A minibinder for a Bifidobacterium DUF4435 domain-containing protein

The surface covered by this binder is a mostly helical face of a DUF4435 domain-containing protein from Bifidobacterium, where charged and nonpolar side chains lie beside a short loop. The binder had 63 residues and met this face with two helices and the loop between them. All structures and outcomes described here were computed, and none was measured.

Target sequence: MDSQAIYNQPTLVICEGSAESVIFELLLAEGKLIIPKDSLIEDPQTGRLYTRCRKDRDIEERFLSVTYGSSCVNIVRIIDSPNERFHLSSLYQSKARVFTLTTRPEIEILAIIKEGAYRAWTHVNNMKPSEFCKEKLGLRKIRQYAFLRQYWNDADELCRVIEQYRRNHHFQNHERCLAEILVDYSDSCTEQV

Starting binder sequence: GLSDAELERLEEEASERVMGVYDHFVAQGLAKETRSPAQRAELERAKAEYRAYEEENEARRRR

Here is the predicted structure of the unmutated complex.
Amino acid sequence: MDSQAIYNQPTLVICEGSAESVIFELLLAEGKLIIPKDSLIEDPQTGRLYTRCRKDRDIEERFLSVTYGSSCVNIVRIIDSPNERFHLSSLYQSKARVFTLTTRPEIEILAIIKEGAYRAWTHVNNMKPSEFCKEKLGLRKIRQYAFLRQYWNDADELCRVIEQYRRNHHFQNHERCLAEILVDYSDSCTEQV
Amino acid sequence: GLSDAELERLEEEASERVMGVYDHFVAQGLAKETRSPAQRAELERAKAEYRAYEEENEARRRR
């Protein structure tokens, strides 16, 4: 089964925070995801095609106890801190597949790439990407949802930034990132919306 | 053609120019919301030059 066929099954997207939500919203709205919109499970509390609910037991109760007309559900976790455990109980392990997509060391590394400051950031010791954004780039509101919705406003740019992150990042074993769910690029192809 | 070392040096110099623009803005208290159109254009020109070198160096490292 190829990667696109996997996402034809019902897919729950979990966005850990405001930046992940804004990024996912833009990619979804502009048709940049390999996940079909019809496959996305709606969060009934918000009406959004992703959830901010992140605890495994809450996901089981709210989303996996419900039948979606398929024997298997995808769970795509979009996070920037992989320290929190997410382990489905044995009851649900055969019902769902979990894909964890991380952006390290913080999601704000994408803003550093967007601003042309990645090289400079690699020279700085003991500063988190969010601190660098605030102190060196003047992005004082970089963690605020309202700011981020205006900040990330060009989906083509966002896709290029995510791809650049993938190219720059030294992946650990089994580490996965946002680039995996983007529509593929090739030198000879044009993306369709 | 430029050697790998020359291209790395050019990327570093372009990076320093980008950060020089940011340092100037920060020293003047210019958050993103308060930059003028001319200041934004200056920054975008510096970023574009940096990205060109960064992309070429990245392509070389992948090969």
């Amino acid at each position: 089964m190829d990667s696109q066929a996997i996402y034809n099954q019902p897919t729950l997207v979990i966005c850990e925070g405001s930046a992940e939500s804004v990024i996912f919203e833009l990619l979804l709205a502009e048709g940049k995801l390999i996940i079909p919109k019809d496959s996305l499970i709606e969060d009934p509390q918000t009406g959004r095609l992703y959830t901010r609910c992140r605890k495994d037991r809450d996901i089981e109760e709210r989303f996996l106890s419900v039948t979606y007309g398929s024997s298997c559900v995808n769970i795509v976790r979009i996070i920037d801190s992989p320290n929190e455990r997410f382990h489905l109980s044995s009851l649900y392990q055969s019902k769902a597949r979990v894909f964890t997509l991380t952006t390290r060391p913080e999601i704000e590394i994408l803003a550093i790439i967007k601003e042309g400051a990645y090289r400079a950031w690699t020279h700085v010791n003991n500063m988190k990407p969010s601190e660098f954004c605030k102190e060196k780039l003047g992005l004082r509101k970089i963690r605020q949802y309202a700011f981020l919705r205006q900040y990330w406003n060009d989906a083509d740019e966002l896709c290029r930034v995510i791809e650049q992150y993938r190219r720059n990042h030294h992946f650990q074993n089994h580490e996965r990132c946002l680039a995996e769910i983007l529509v593929d690029y090739s030198d000879s192809c044009t993306e369709q919306v | 053609g430029l050697s790998d070392a020359e291209l790395e040096r050019l990327e570093e110099e372009a990076s320093e120019r980008v950060m020089g623009v940011y340092d100037h803005f920060v020293a003047q208290g210019l958050a993103k919301e308060t930059r003028s159109p001319a200041q934004r254009a200056e920054l975008e020109r510096a970023k574009a030059e940096y990205r060109a070198y960064e992309e070429e160096n990245e392509a070389r490292r992948r090969r």

The first candidate carried Tyr22Pro in the binder's first helix. The tyrosine lay against target Glu115 and Leu137 and hydrogen-bonded to both the side chain and backbone of Glu115. The calculation strongly disfavored the replacement relative to the starting design. The variant could not be placed reliably on the target, probably because proline both removed those contacts and disturbed the helix.

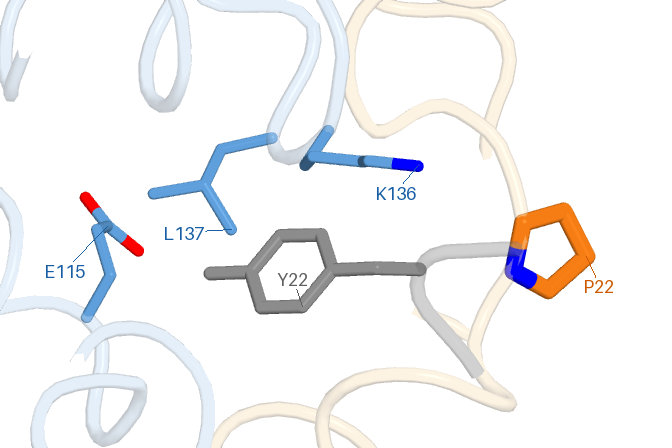
Tyr22Pro is laid onto the earlier design's pose near target Glu115, Lys136 and Leu137, with the old side chain gray, the new one orange and target residues blue. Only one of the repeated predictions is pictured each time, with dashes for its possible hydrogen bonds; some don't hold up in repeat predictions, and the text doesn't count them.

The next candidate combined Glu12Pro in the first helix with Arg51Met in the second. Glu12 formed a salt bridge with target Arg119 and a hydrogen bond to His123, while binder Arg51 hydrogen-bonded to the backbone of target Lys114. The pair was disfavored. Proline kept only a packing contact with Arg119, and methionine merely brushed target Ile113, Lys114, Gly116 and Gln164. Binder Glu8 also lost its salt bridge to Arg119. The lost polar bonds or helix strain may have outweighed gains elsewhere, but neither replacement could be blamed alone.

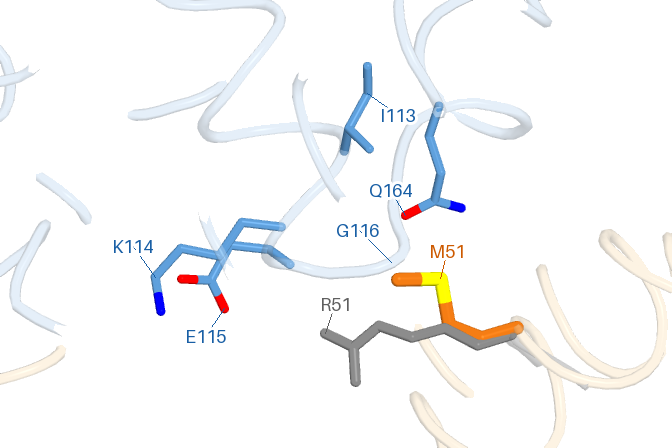
Arg51Met is shown with target Ile113, Lys114, Glu115, Gly116 and Gln164.

Arg62Leu, at the end of the second helix, changed an arginine that rested against the similarly charged target Arg167. The calculation showed no real preference, and the starting design was kept. Leucine made no lasting contact, so any relief of repulsion may have been offset by lost packing.

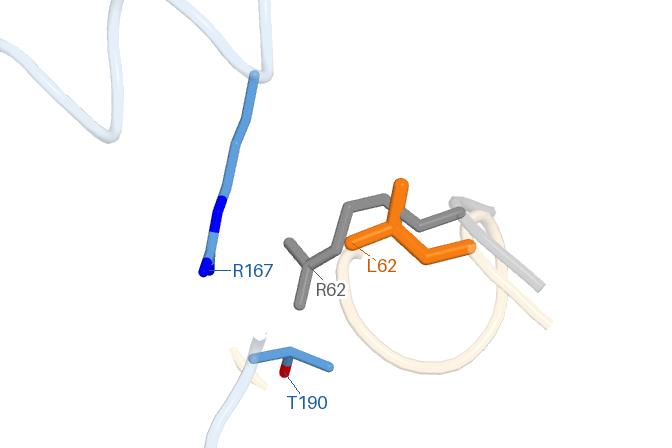
Arg62Leu is shown with target Arg167 and Thr190.

Lys47Leu replaced a second-helix lysine that lay along target Glu115 and formed a salt bridge with it. This candidate was strongly disfavored. Leucine only grazed target Glu115 and Gly116, binder Tyr50 lost its hydrogen bond to the backbone of target Arg119, and binder Arg62 no longer packed against target Arg167. The charge pair probably helped seat the whole helix.

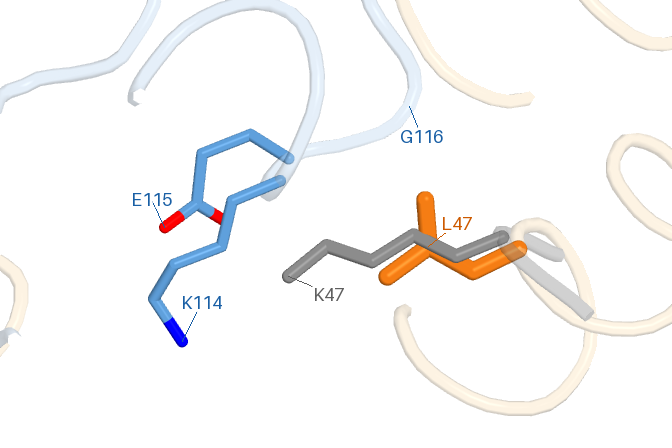
Lys47Leu is shown with target Lys114, Glu115 and Gly116.

In the binder's loop, Lys32Ile changed a lysine that nestled against target Leu139, Phe147 and Tyr151. The calculation favored it, and it became the best design so far, so later candidates all carried Ile32. Isoleucine touched the same residues. A branched hydrocarbon presumably suited this largely nonpolar patch better than a flexible side chain whose charged tip needs water.

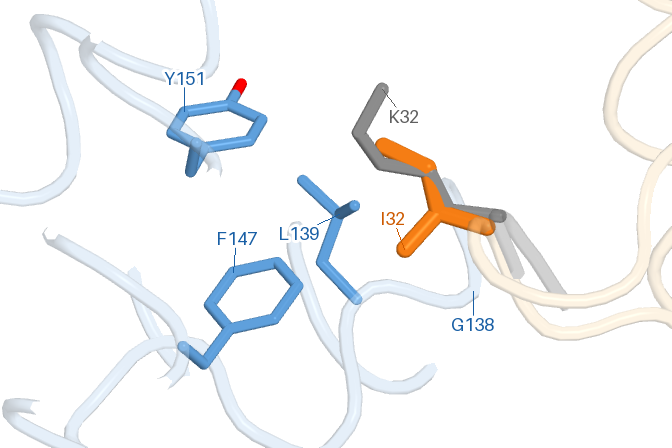
Lys32Ile is shown with target Gly138, Leu139, Phe147 and Tyr151.

On that background, Tyr22Asp replaced the tyrosine that hydrogen-bonded to target Glu115 and leaned on Leu137. It was heavily disfavored, and no dependable arrangement of the complex emerged. Aspartate likely put a negative charge beside Glu115 while offering little surface to Leu137.

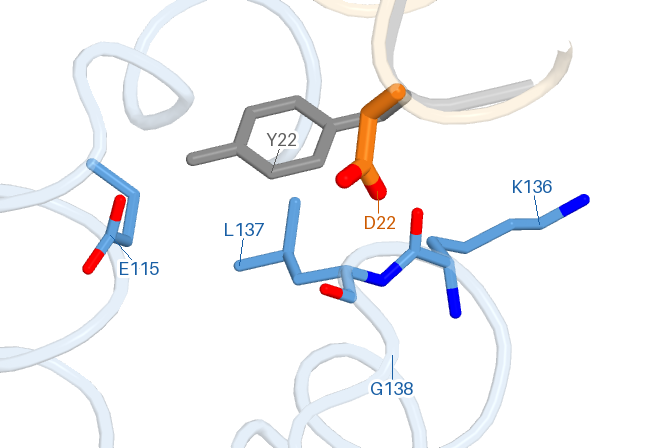
Tyr22Asp is laid onto the earlier design's pose beside target Glu115, Lys136, Leu137 and Gly138.

Arg51His came next. In the best design so far, this second-helix arginine only skimmed target Gln164. The replacement was neither favored nor disfavored and was not kept. Histidine hydrogen-bonded to the backbone of target Lys114, which suggested that this bond added little.

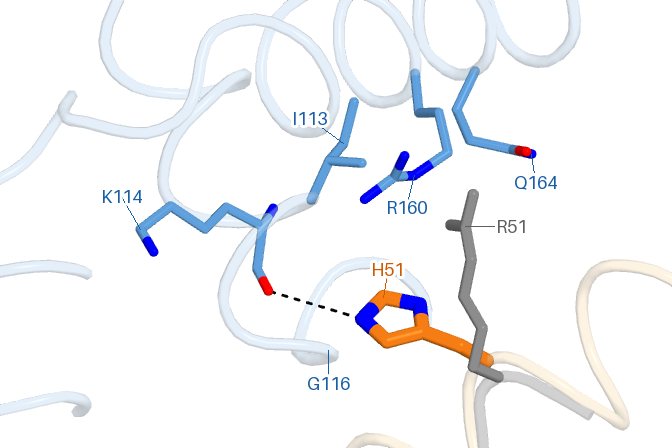
Arg51His is shown with target Ile113, Lys114, Gly116, Arg160 and Gln164.

Glu33Thr altered a loop glutamate that formed a salt bridge with target Lys141. It came out about level with the best design so far, and Glu33 stayed. Threonine had no persistent partner, while binder Glu58 gained a hydrogen bond to target Gln164. Either the bridge was worth little or the new bond compensated.

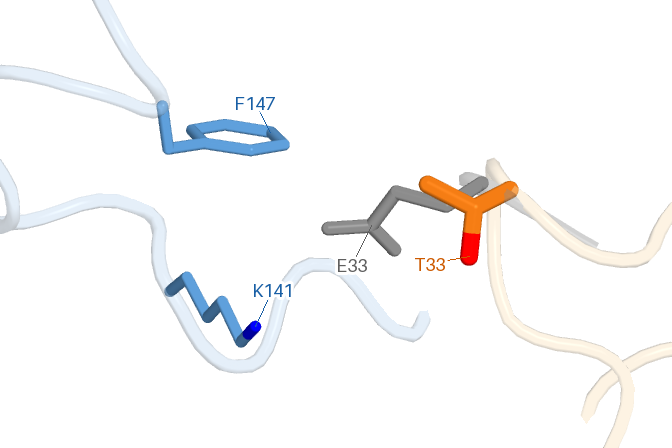
Glu33Thr is shown with target Lys141 and Phe147.

Another candidate paired Glu8Asp in the first helix with Glu54Phe in the second. Glu8 formed a salt bridge with target Arg119, and Glu54 lightly touched target Gln164 and Asn168. Favored by the calculation, this became the best design so far, and both replacements were carried forward. Asp8 kept the bridge and added a hydrogen bond involving the backbone, also with Arg119, while Phe54 settled against target Tyr118 and Asn168. Elsewhere, binder Glu55 gained a hydrogen bond to target Gln164, binder Arg51 moved against the like-charged target Arg160, and binder Met19 lost contact with target Phe132. The ring may have filled underused space, and the shorter acid may have held Arg119 more snugly, but their contributions could not be separated.

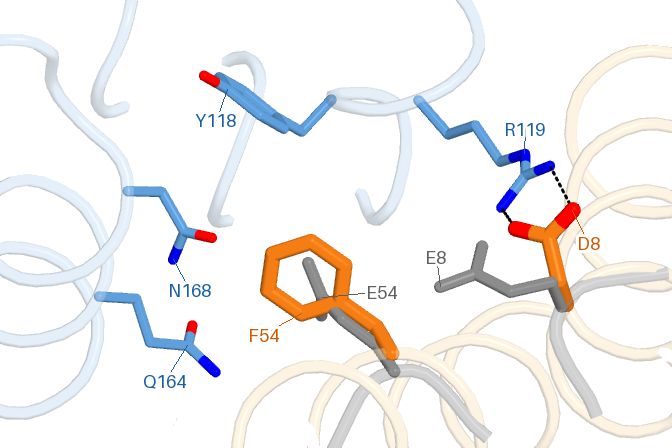
Glu54Phe and Glu8Asp are shown with target Tyr118, Arg119, Gln164 and Asn168.

Glu16Gln neutralized a first-helix residue that had no regular contact with the target. The calculation was essentially indifferent, and the replacement was dropped. Glutamine found no partner either, which probably explained the result. Binder Met19 regained target Phe132, while binder Asp8 lost its backbone hydrogen bond with target Arg119.

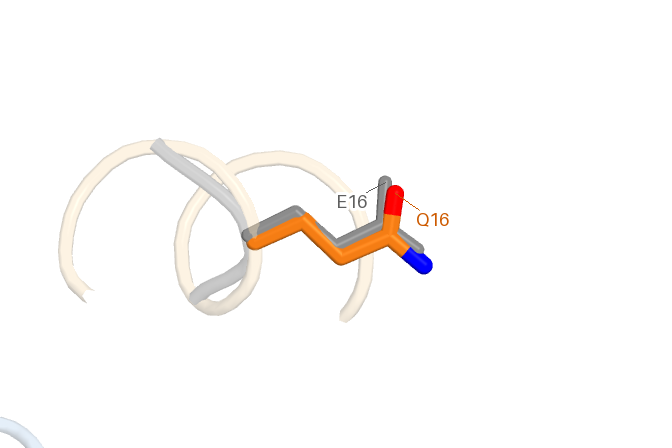
Glu16Gln is shown with no target residue close enough to draw.

Tyr50Glu and Glu58Gln were made together in the second helix. Tyr50 lay over target Gly116 and Arg119 and hydrogen-bonded to the Arg119 backbone. Glu58 sat against target Arg167 and Asn168, with a salt bridge to the former and a hydrogen bond to the latter. The calculation disfavored this candidate by a wide margin. Glu50 touched only Gly116, and Gln58 kept its packing but traded those polar bonds for a hydrogen bond to the backbone of target Gln164. The bridge from binder Glu33 to target Lys141 also disappeared. Losing the aromatic ring, the charge pairs or both could have been responsible.

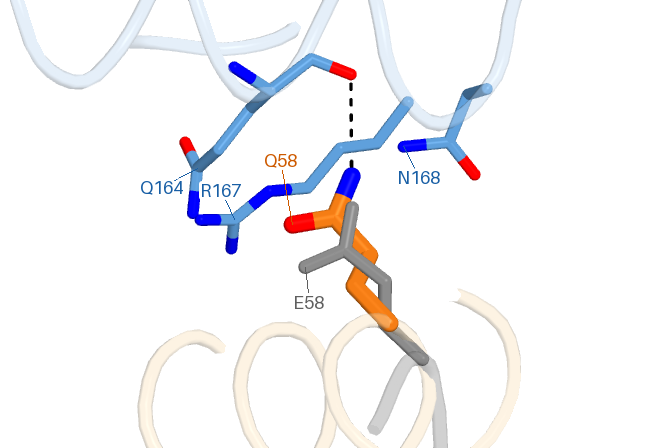
Glu58Gln is shown with target Gln164, Arg167 and Asn168.

Tyr22Arg returned to the first-helix tyrosine, which still hydrogen-bonded to target Glu115 and rested on it and Leu137. The replacement was disfavored. Arginine formed a salt bridge with Glu115, bonded to its backbone and still reached Leu137, but binder Arg35 lost its hydrogen bond to the Leu137 backbone. A long hydrogen-bond donor apparently did part of the tyrosine's job, unlike proline or aspartate, though all three results pointed to a preference for the ring.

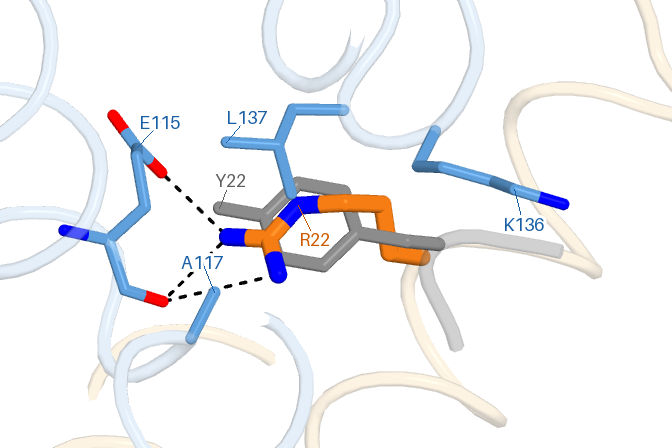
Tyr22Arg is shown with target Glu115, Ala117, Lys136 and Leu137.

Arg9Ala shortened a first-helix side chain that did not consistently reach the target. It made no appreciable difference to the calculation and was not retained. Alanine also stayed clear of the target, so there was presumably little to gain or lose.

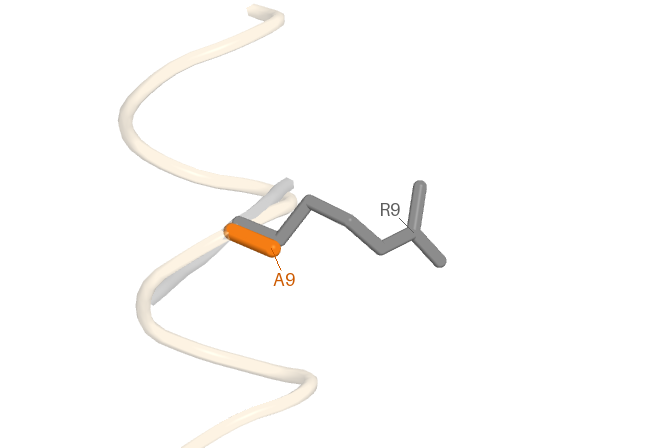
Arg9Ala is shown with no target residue near enough to include.

Glu11Arg in the first helix was combined with Arg61Gln in the second. Glu11 lay against target Arg119 in a salt bridge, and Arg61 hydrogen-bonded to target Asn168. The calculation disfavored the combination. Arg11 now put a positive charge near Arg119, Gln61 had no stable contact, and binder Asp8 lost its backbone hydrogen bond with Arg119. Turning attraction into repulsion was a plausible cause, although the lost bond to Asn168 may have contributed.

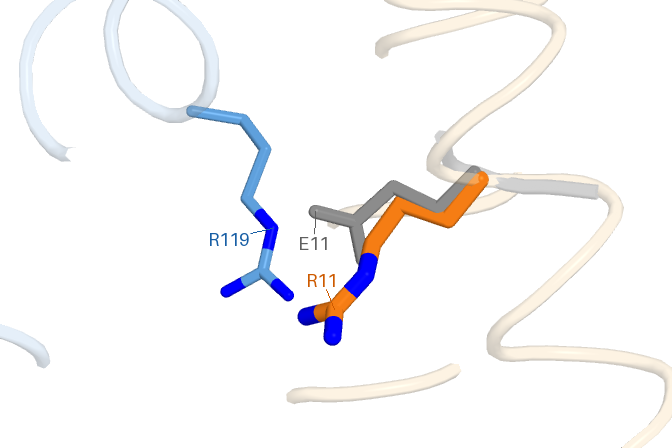
Glu11Arg is shown with target Arg119.

Glu55Lys and Glu58His changed two acids of the second helix. Glu55 hydrogen-bonded to target Gln164, while Glu58 paired with target Arg167 and bonded to Asn168. This candidate was disfavored relative to the best design so far. Lys55 did not engage the target, and His58 touched and hydrogen-bonded to Arg167 without a salt bridge. Binder Arg51 shifted from target Arg160 to the Lys114 backbone, and binder Asp8 again lost its backbone hydrogen bond. Removing negative charge near the target's arginines probably hurt, though neither replacement was tested alone.

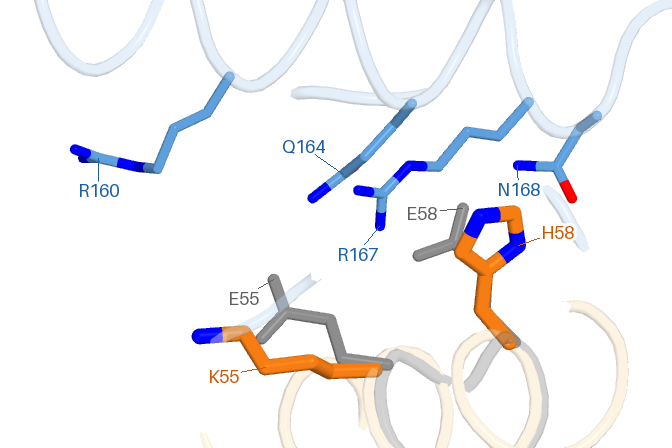
Glu58His and Glu55Lys are shown with target Arg160, Gln164, Arg167 and Asn168.

The best design overall carried Glu8Asp, Lys32Ile and Glu54Phe. The calculation strongly favored it over the start, and its interface was predicted with confidence.

Final binder sequence: GLSDAELDRLEEEASERVMGVYDHFVAQGLAIETRSPAQRAELERAKAEYRAYFEENEARRRR

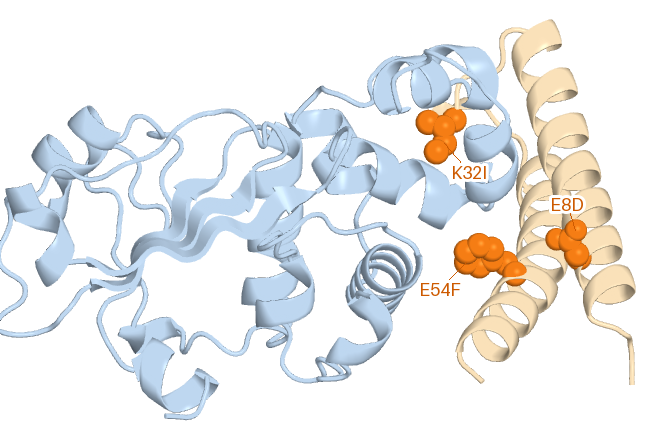
The whole final complex is shown with the target pale blue, the binder pale orange and the side chains that differ from the start as orange spheres.

For this target, the predictions favor acidic binder residues at positions 8, 11 and 12 around target Arg119, and a nonpolar side chain such as isoleucine at position 32 against target Leu139, Phe147 and Tyr151. At target Glu115 they favor both binder Lys47, for its salt bridge, and binder Tyr22, whose ring also covers target Leu137. Aromatic rings at binder positions 50 and 54 and an acid at 58, facing target Arg167, also appear preferred, although that evidence, like that for the acids around Arg119, came from paired replacements. Binder positions 9, 16, 33, 51 and 62 tolerated the single replacements tried without gain. The predictions argue against proline in the first helix, an acid beside target Glu115, a base at binder position 11, and giving up the interface tyrosines or the salt bridges to target Glu115, Arg119 and Arg167.